Substitutions in a minibinder against a tail assembly chaperone

The starting design is a 65-residue minibinder with three helices, modelled against a tail assembly chaperone.

Target sequence: MIEKTIAVSGKPVKFRSSAAIPRLYRAKFGRDIFKDLAKLEKSYQGKKDEDGGFPIEDLEIFENVAYIMALHADSTVPSSIEEWLDGFEMFSIYQVLPEILALWGENIKTEVTPKKGKREANEK

Starting design: SRKKRWKKLAKKLKKLSKKDIKKAKKLSKKYAKKFKKQGGMDPETAKLLAVFLAVGALIAMVINQ

A model of the two together, with the target as the first chain:
Amino acid sequence: MIEKTIAVSGKPVKFRSSAAIPRLYRAKFGRDIFKDLAKLEKSYQGKKDEDGGFPIEDLEIFENVAYIMALHADSTVPSSIEEWLDGFEMFSIYQVLPEILALWGENIKTEVTPKKGKREANEK
Amino acid sequence: SRKKRWKKLAKKLKKLSKKDIKKAKKLSKKYAKKFKKQGGMDPETAKLLAVFLAVGALIAMVINQ
């Protein structure tokens, strides 16, 4: 679990990343986060028609994940993602996406195997 | 609303060059390789997260111009 406060439109917003993110995403949106990620990857890899721009639905996942991380960190975050987003200037969340999304990448690092004994699990 | 916000963002993203998209694709490959080497993540999940991070960086780049 990693938690960080990031300034969004000059407003401090707390974000939390943990192994719970996929479950929280499904509970809030009724969607599978990895299926949504796969749709984004497929659109991104679609070189034949990429001149048509980004499908708008593919961009939704960025707002959804940012919201889930904020809600995970602070229970006073509105239960409506629309209400939460309306509290920011038009593009503020997108300006800081790298910082928000990096929390998820850093959470993966916390699963590095223990180094205490150097003995692998087969020794017990 | 989200729909109005998305329409304006999509308009800004039309300004992306083919060079910028190539950079993002290279960045996603770099992230995928990193996540696979760290362990604890299957290759498919590593690829999906790598694309997610790379596209997020691309969006932030466009918005911050």
């Amino acid at each position: 679990m990693i938690e960080k406060t990031i300034a969004v439109s000059g407003k401090p917003v707390k974000f939390r990343s943990s192994a719970a993110i996929p479950r929280l995403y499904r509970a809030k949106f009724g969607r599978d986060i990895f299926k949504d990620l796969a749709k984004l990857e497929k659109s991104y890899q679609g070189k034949k028609d990429e001149d048509g721009g980004f499908p708008i639905e593919d961009l939704e996942i960025f707002e959804n994940v940012a919201y889930i991380m904020a809600l995970h960190a602070d229970s006073t975050v509105p239960s409506s993602i629309e209400e939460w987003l309306d509290g920011f200037e038009m593009f503020s969340i997108y300006q800081v996406l790298p910082e928000i999304l990096a929390l998820w990448g850093e959470n993966i690092k916390t699963e590095v195997t223990p180094k205490k004994g150097k003995r692998e699990a087969n020794e017990k | 609303s989200r729909k109005k916000r998305w329409k304006k963002l999509a308009k800004k993203l039309k300004k992306l060059s083919k060079k910028d998209i190539k950079k993002a694709k290279k960045l996603s490959k770099k992230y995928a390789k990193k996540f696979k080497k760290q362990g604890g993540m299957d290759p498919e999940t590593a690829k999906l997260l790598a694309v997610f991070l790379a596209v997020g960086a691309l969006i932030a780049m466009v918005i911050n111009q």

The binder's helix 3 lays F52, V55 and I59 along a hydrophobic surface around the target's F62, L97 and L101. Helix 1 meets the target's acidic E60 and E63 and its nonpolar F54, L59 and F91, while helix 2 reaches the target's Y44 and K109. All structures and binding effects here are computed, and none is measured. Each mutant is compared with the template, the best design so far, and substitutions always name binder residues.

1. Q: What does L9Q/L58K do, in helices 1 and 3? A: It comes out behind in the prediction. Binder L9 rests against the target's L59 and Y94, whereas glutamine meets F91 instead. Lysine at 58 gives up a faint touch with the target's F54. Polar groups probably suit these nonpolar surroundings poorly, though the two effects cannot be separated.

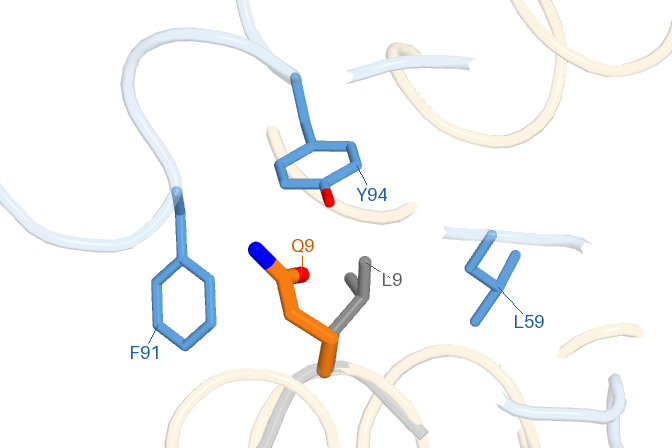
L9Q near the target's L59, F91 and Y94, with the old side chain gray, the new one orange and target residues blue. Only one of the repeated predictions is pictured each time, with dashes for its possible hydrogen bonds; the discussion ignores those that don't recur across predictions.

2. Q: How does K8L fare in helix 1? A: The prediction is about level. Leucine lies against the target's M90 and F91 just as lysine does, and binder R5 picks up the target's Y94. Lysine's long hydrocarbon stem may already supply what this patch needs.

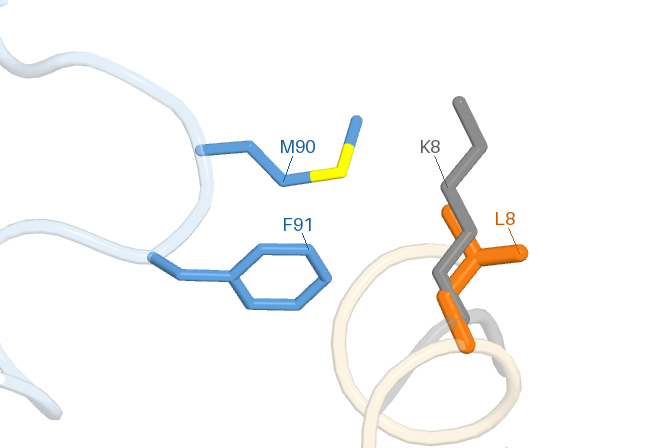
K8L beside the target's M90 and F91.

3. Q: What happens with two aromatic rings, L9Y/L49F? A: In the prediction, this mutant comes out behind. Tyrosine leaves the target's L59, keeps Y94, adds F91 and M90, and hydrogen bonds to the M90 backbone, while binder K8 loses F91. Phenylalanine in helix 3 keeps leucine's target partners, W104 and I108. The rearrangement around position 9 is a plausible, unproven cause.

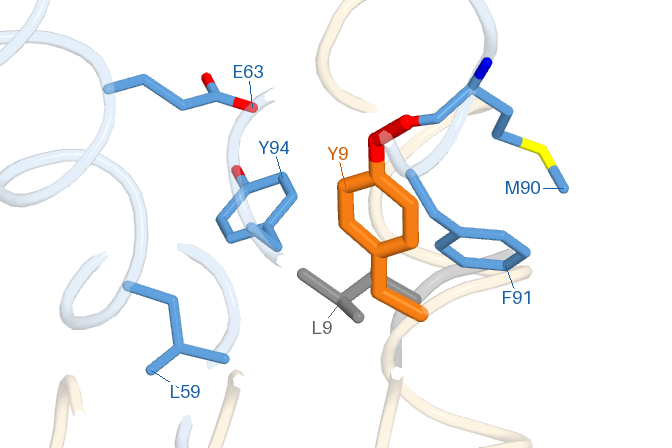
L9Y among the target's L59, E63, M90, F91 and Y94.

4. Q: What about L48I, early in helix 3? A: It draws roughly even in the prediction. Both isomers contact the target's L37, A38 and E41, so branching seems to matter little here. Binder L13 slips off the target's L59 without evident cost.

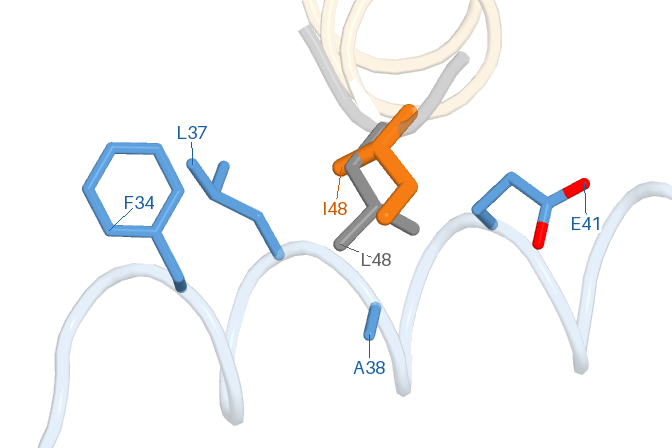
L48I with the target's F34, L37, A38 and E41.

5. Q: Where does L13I/A60W land? A: It comes out behind the template in the prediction. Isoleucine in helix 1 retains the target's F54 and L59. Tryptophan in helix 3 keeps the target's P98 and adds Q95, including a hydrogen bond to its backbone. Binder R5 gains the target's F91 but loses a salt bridge to D86. The contacts do not clearly explain the result.

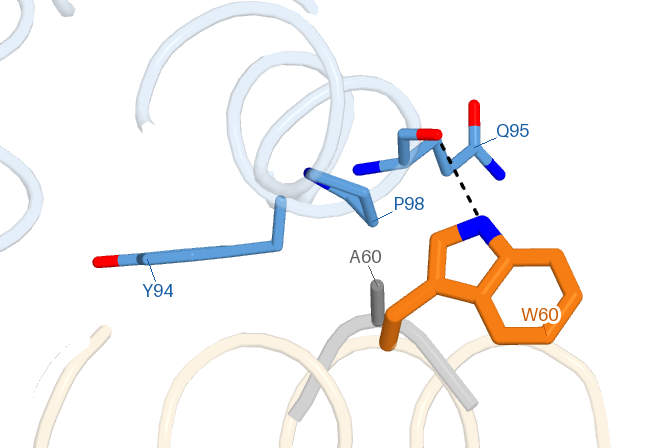
A60W near the target's Y94, Q95 and P98.

6. Q: How does G56W/A60K do in the latter half of helix 3? A: It comes out far behind in the prediction. Binder G56 skims the target's F62, L97, P98 and L101. Tryptophan presses against L97 and P98 and hydrogen bonds to the target's Y94 backbone, but binder I59 loses L97, and lysine at 60 lacks alanine's contact with P98. Larger side chains may keep this stretch of helix from settling close to the target.

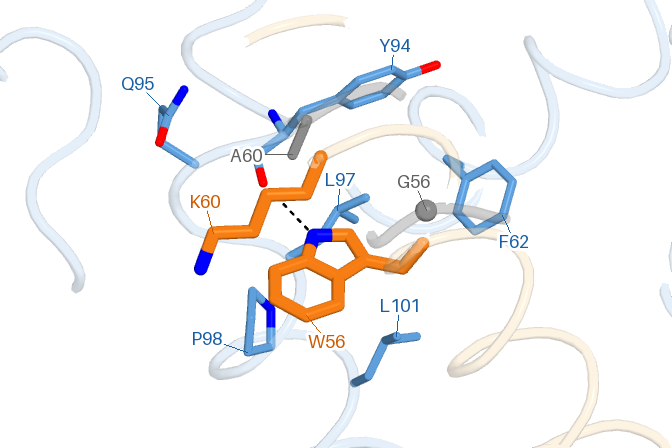
G56W/A60K facing the target's F62, Y94, Q95, L97, P98 and L101.

7. Q: What follows from N64A, at the end of helix 3? A: The prediction hardly moves. Asparagine leans on the target's Q95, and alanine finds no lasting partner, which suggests that this contact contributes little.

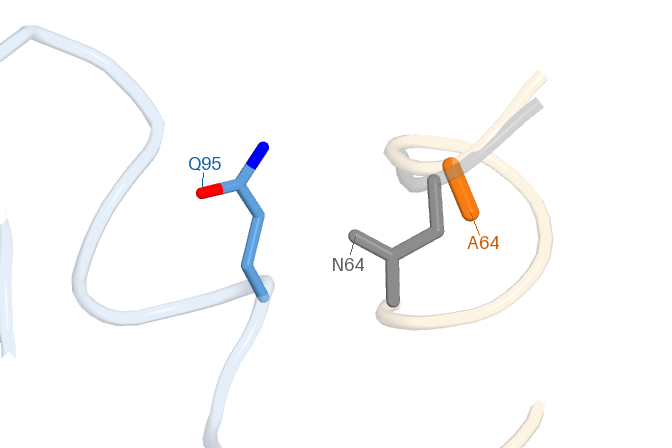
N64A beside the target's Q95.

8. Q: What is the effect of L49V in helix 3? A: Mutant and template come out about even in the prediction. The shorter valine still reaches the target's W104 but falls short of I108, a contact that appears dispensable from this position.

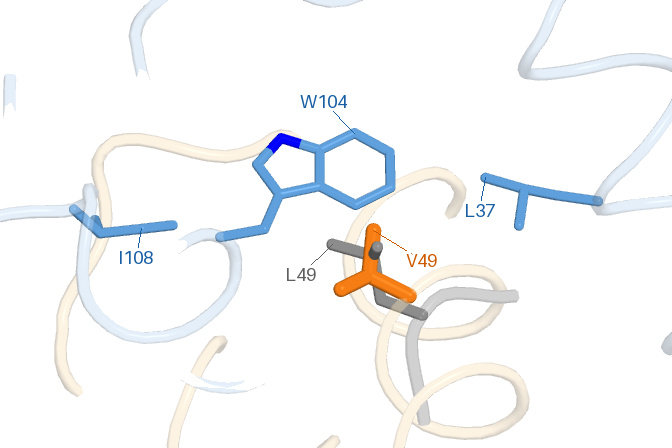
L49V with the target's L37, W104 and I108.

9. Q: How does K12Q/Q38N compare, in helices 1 and 2? A: It stays about level in the prediction. Glutamine at 12 lets go of the target's F91, and the shorter asparagine at 38 only grazes the target's K109. Both contacts seem peripheral.

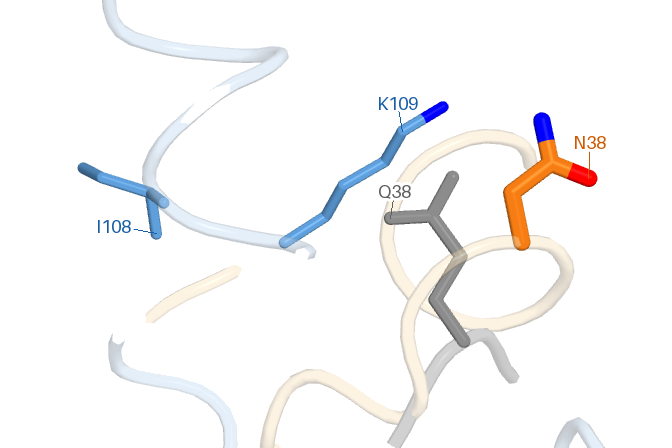
Q38N near the target's I108 and K109.

10. Q: What does S28Y do in helix 2? A: It makes little difference to the prediction. Serine brushes the target's Y44, and tyrosine only brushes Y44 and Q45, so the ring apparently finds nowhere to settle. Binder V51 also gains the target's L40, with no clear benefit.

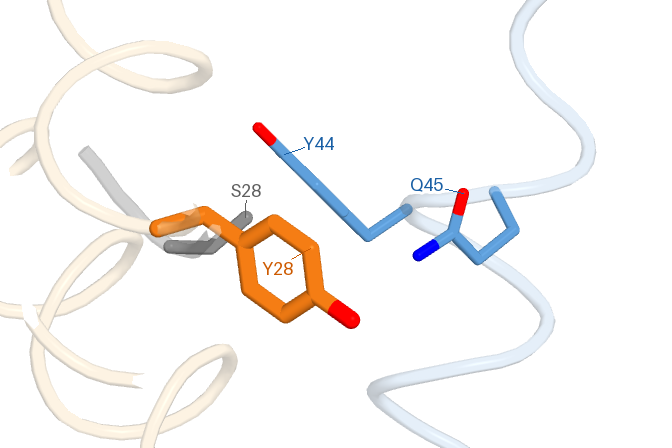
S28Y beside the target's Y44 and Q45.

11. Q: And L48Y in helix 3? A: The prediction is a near tie. Tyrosine covers the same target residues as leucine, L37, A38 and E41, and binder F52 adds the target's L40. The site looks open enough to accept a ring without rewarding it.

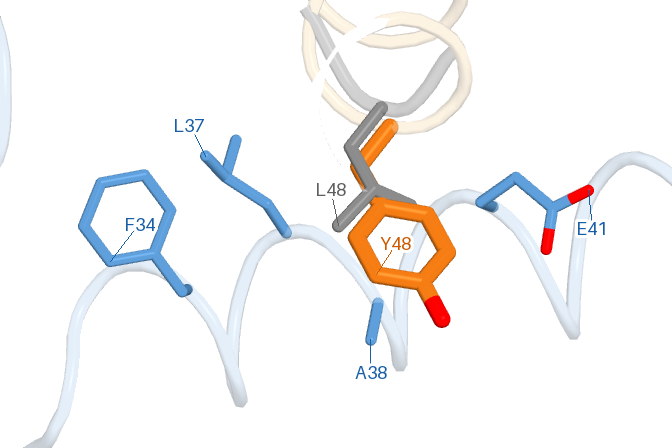
L48Y with the target's F34, L37, A38 and E41.

12. Q: What comes of L9Q/I59L? A: The pair comes out behind in the prediction. Glutamine again trades the target's L59 and Y94 for F91. Leucine in helix 3 keeps the target's F62 but loses Y94 and L97. Binder W6 moves onto Y94, while binder K8 and K12 lose their target contacts. Either substitution could be loosening the hydrophobic fit where helices 1 and 3 meet the target.

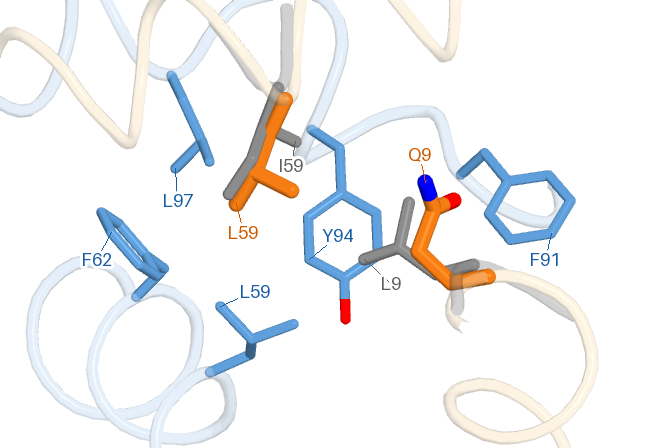
L9Q/I59L among the target's L59, F62, F91, Y94 and L97.

13. Q: How does I21W/K25R fare in helix 2? A: It comes out ahead in the prediction and becomes the template. Isoleucine only grazes the target's Y44, whereas tryptophan lies against both Y44 and F54. Arginine preserves the backbone hydrogen bond to Y44 and contacts the target's K48, at the price of bringing like charges together. The new aromatic packing is the likelier source of the gain, though neither substitution is tested alone.

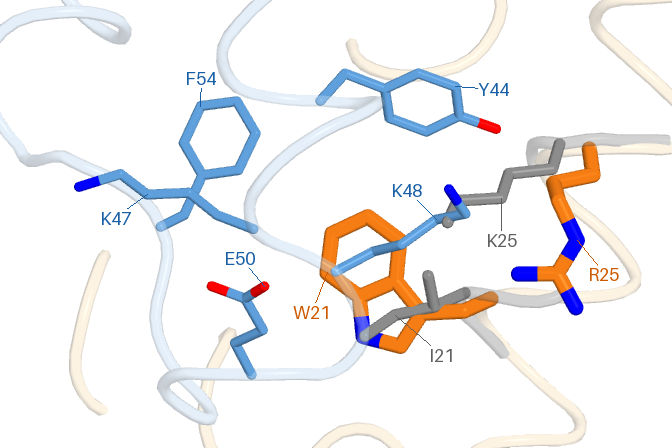
I21W/K25R near the target's Y44, K47, K48, E50 and F54.

14. Q: What happens with V55L, in the middle of helix 3? A: This mutant comes out ahead in the prediction, and V55L is carried forward. Leucine keeps valine's target partners, Y44, F54 and F62, and extends to L40. It probably fills this hydrophobic hollow more completely, and it also generally suits a helix better than valine does. Elsewhere, binder L9 and A10 gain the target's F91 and I56, respectively.

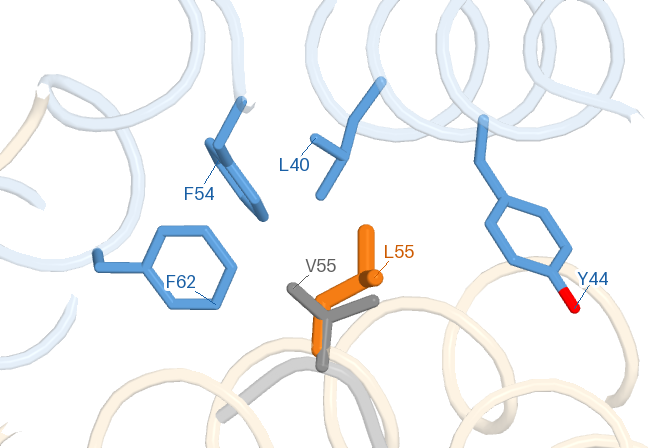
V55L among the target's L40, Y44, F54 and F62.

15. Q: Where does L9I/A60S stand? A: It comes out behind the new template in the prediction. Isoleucine keeps the target's L59, F91 and Y94, while serine keeps P98 and hydrogen bonds to the target's backbone at Y94 and Q95. However, binder L16 loses the target's F54 and binder F52 loses L40. Small shifts across the interface may outweigh the added hydrogen bonds.

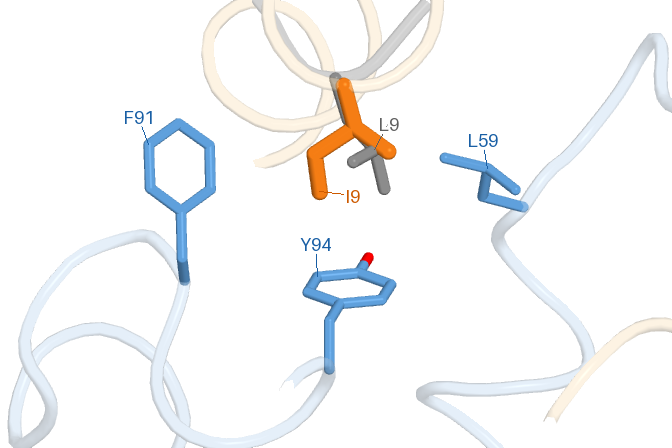
L9I with the target's L59, F91 and Y94.

16. Q: What does L48G/L49M do, early in helix 3? A: The prediction has it coming out ahead, and both substitutions join the template. Glycine gives up the target's A38 and only skims L37 and E41. Flexible methionine keeps the target's W104 and adds G105. Binder Y31 gains a hydrogen bond to the target's E106, and binder V51 reaches L40. The pair may let the binder seat differently, but neither substitution can be credited alone.

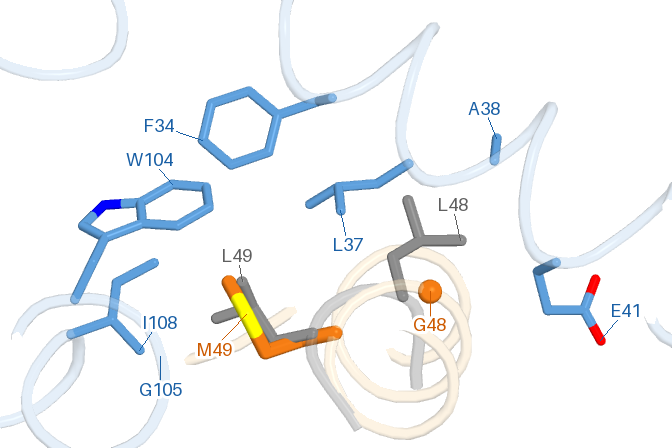
L48G/L49M near the target's F34, L37, A38, E41, W104, G105 and I108.

17. Q: How does L9I fare by itself? A: It comes out behind in the prediction. Isoleucine keeps the target's Y94 but exchanges L59 for F91, and binder L13 loses the target's F54. Since isoleucine also appears in a trailing mutant that keeps L59, that contact is unlikely to be the whole story. Leucine's shape, branching farther from the backbone, probably seats helix 1 better.

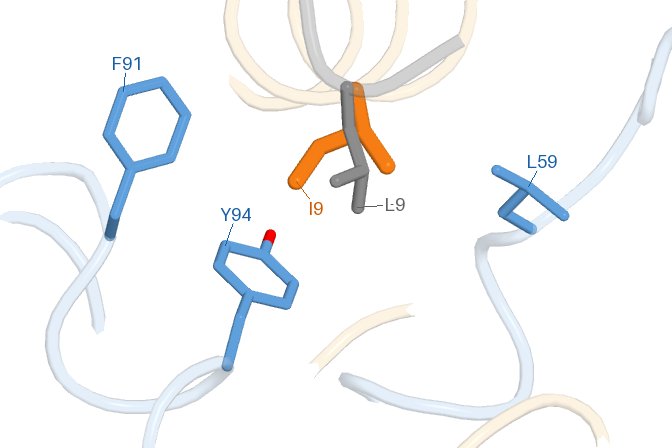
L9I beside the target's L59, F91 and Y94.

The best design overall is mutant 16, which carries I21W/K25R/L48G/L49M/V55L. It comes out far ahead of the starting design in the prediction, and its interface is modelled with confidence.

Final design: SRKKRWKKLAKKLKKLSKKDWKKARKLSKKYAKKFKKQGGMDPETAKGMAVFLALGALIAMVINQ

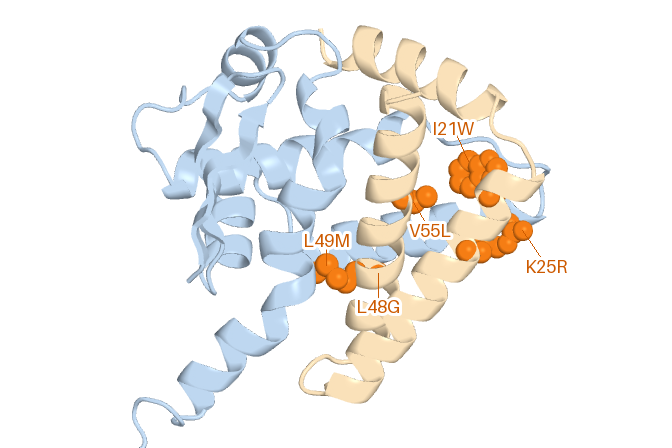
The final complex, with the target pale blue, the binder pale orange and side chains that differ from the start as orange spheres.

The predictions favor a closely fitted hydrophobic face on binder helix 3. Binder F52, never varied, sits among the target's L37, L40, I61, F62, V65, L101 and W104. Leucine is preferred over valine at binder position 55, and binder I59 spans the target's F62, Y94 and L97. Tryptophan at binder position 21, tested with R25, covers the target's Y44 and F54. Binder position 48 accepts varied side chains, and glycine there is favored together with methionine at 49.

On helix 1, the predictions favor leucine at binder position 9, against the target's L59 and Y94, since every mutant that replaces it trails. Binder R2, R5 and W6, also never varied, supply salt bridges and a hydrogen bond to the target's E63. Binder positions 8, 12, 28, 38 and 64 tolerate the changes tried.

The predictions argue against bulky or polar replacements for binder G56 and A60, although these are tested only in pairs. They also give little reason to chase hydrogen bonds to the target's backbone at M90, Y94 or Q95 through such replacements or through tyrosine at position 9, because each of those mutants comes out behind.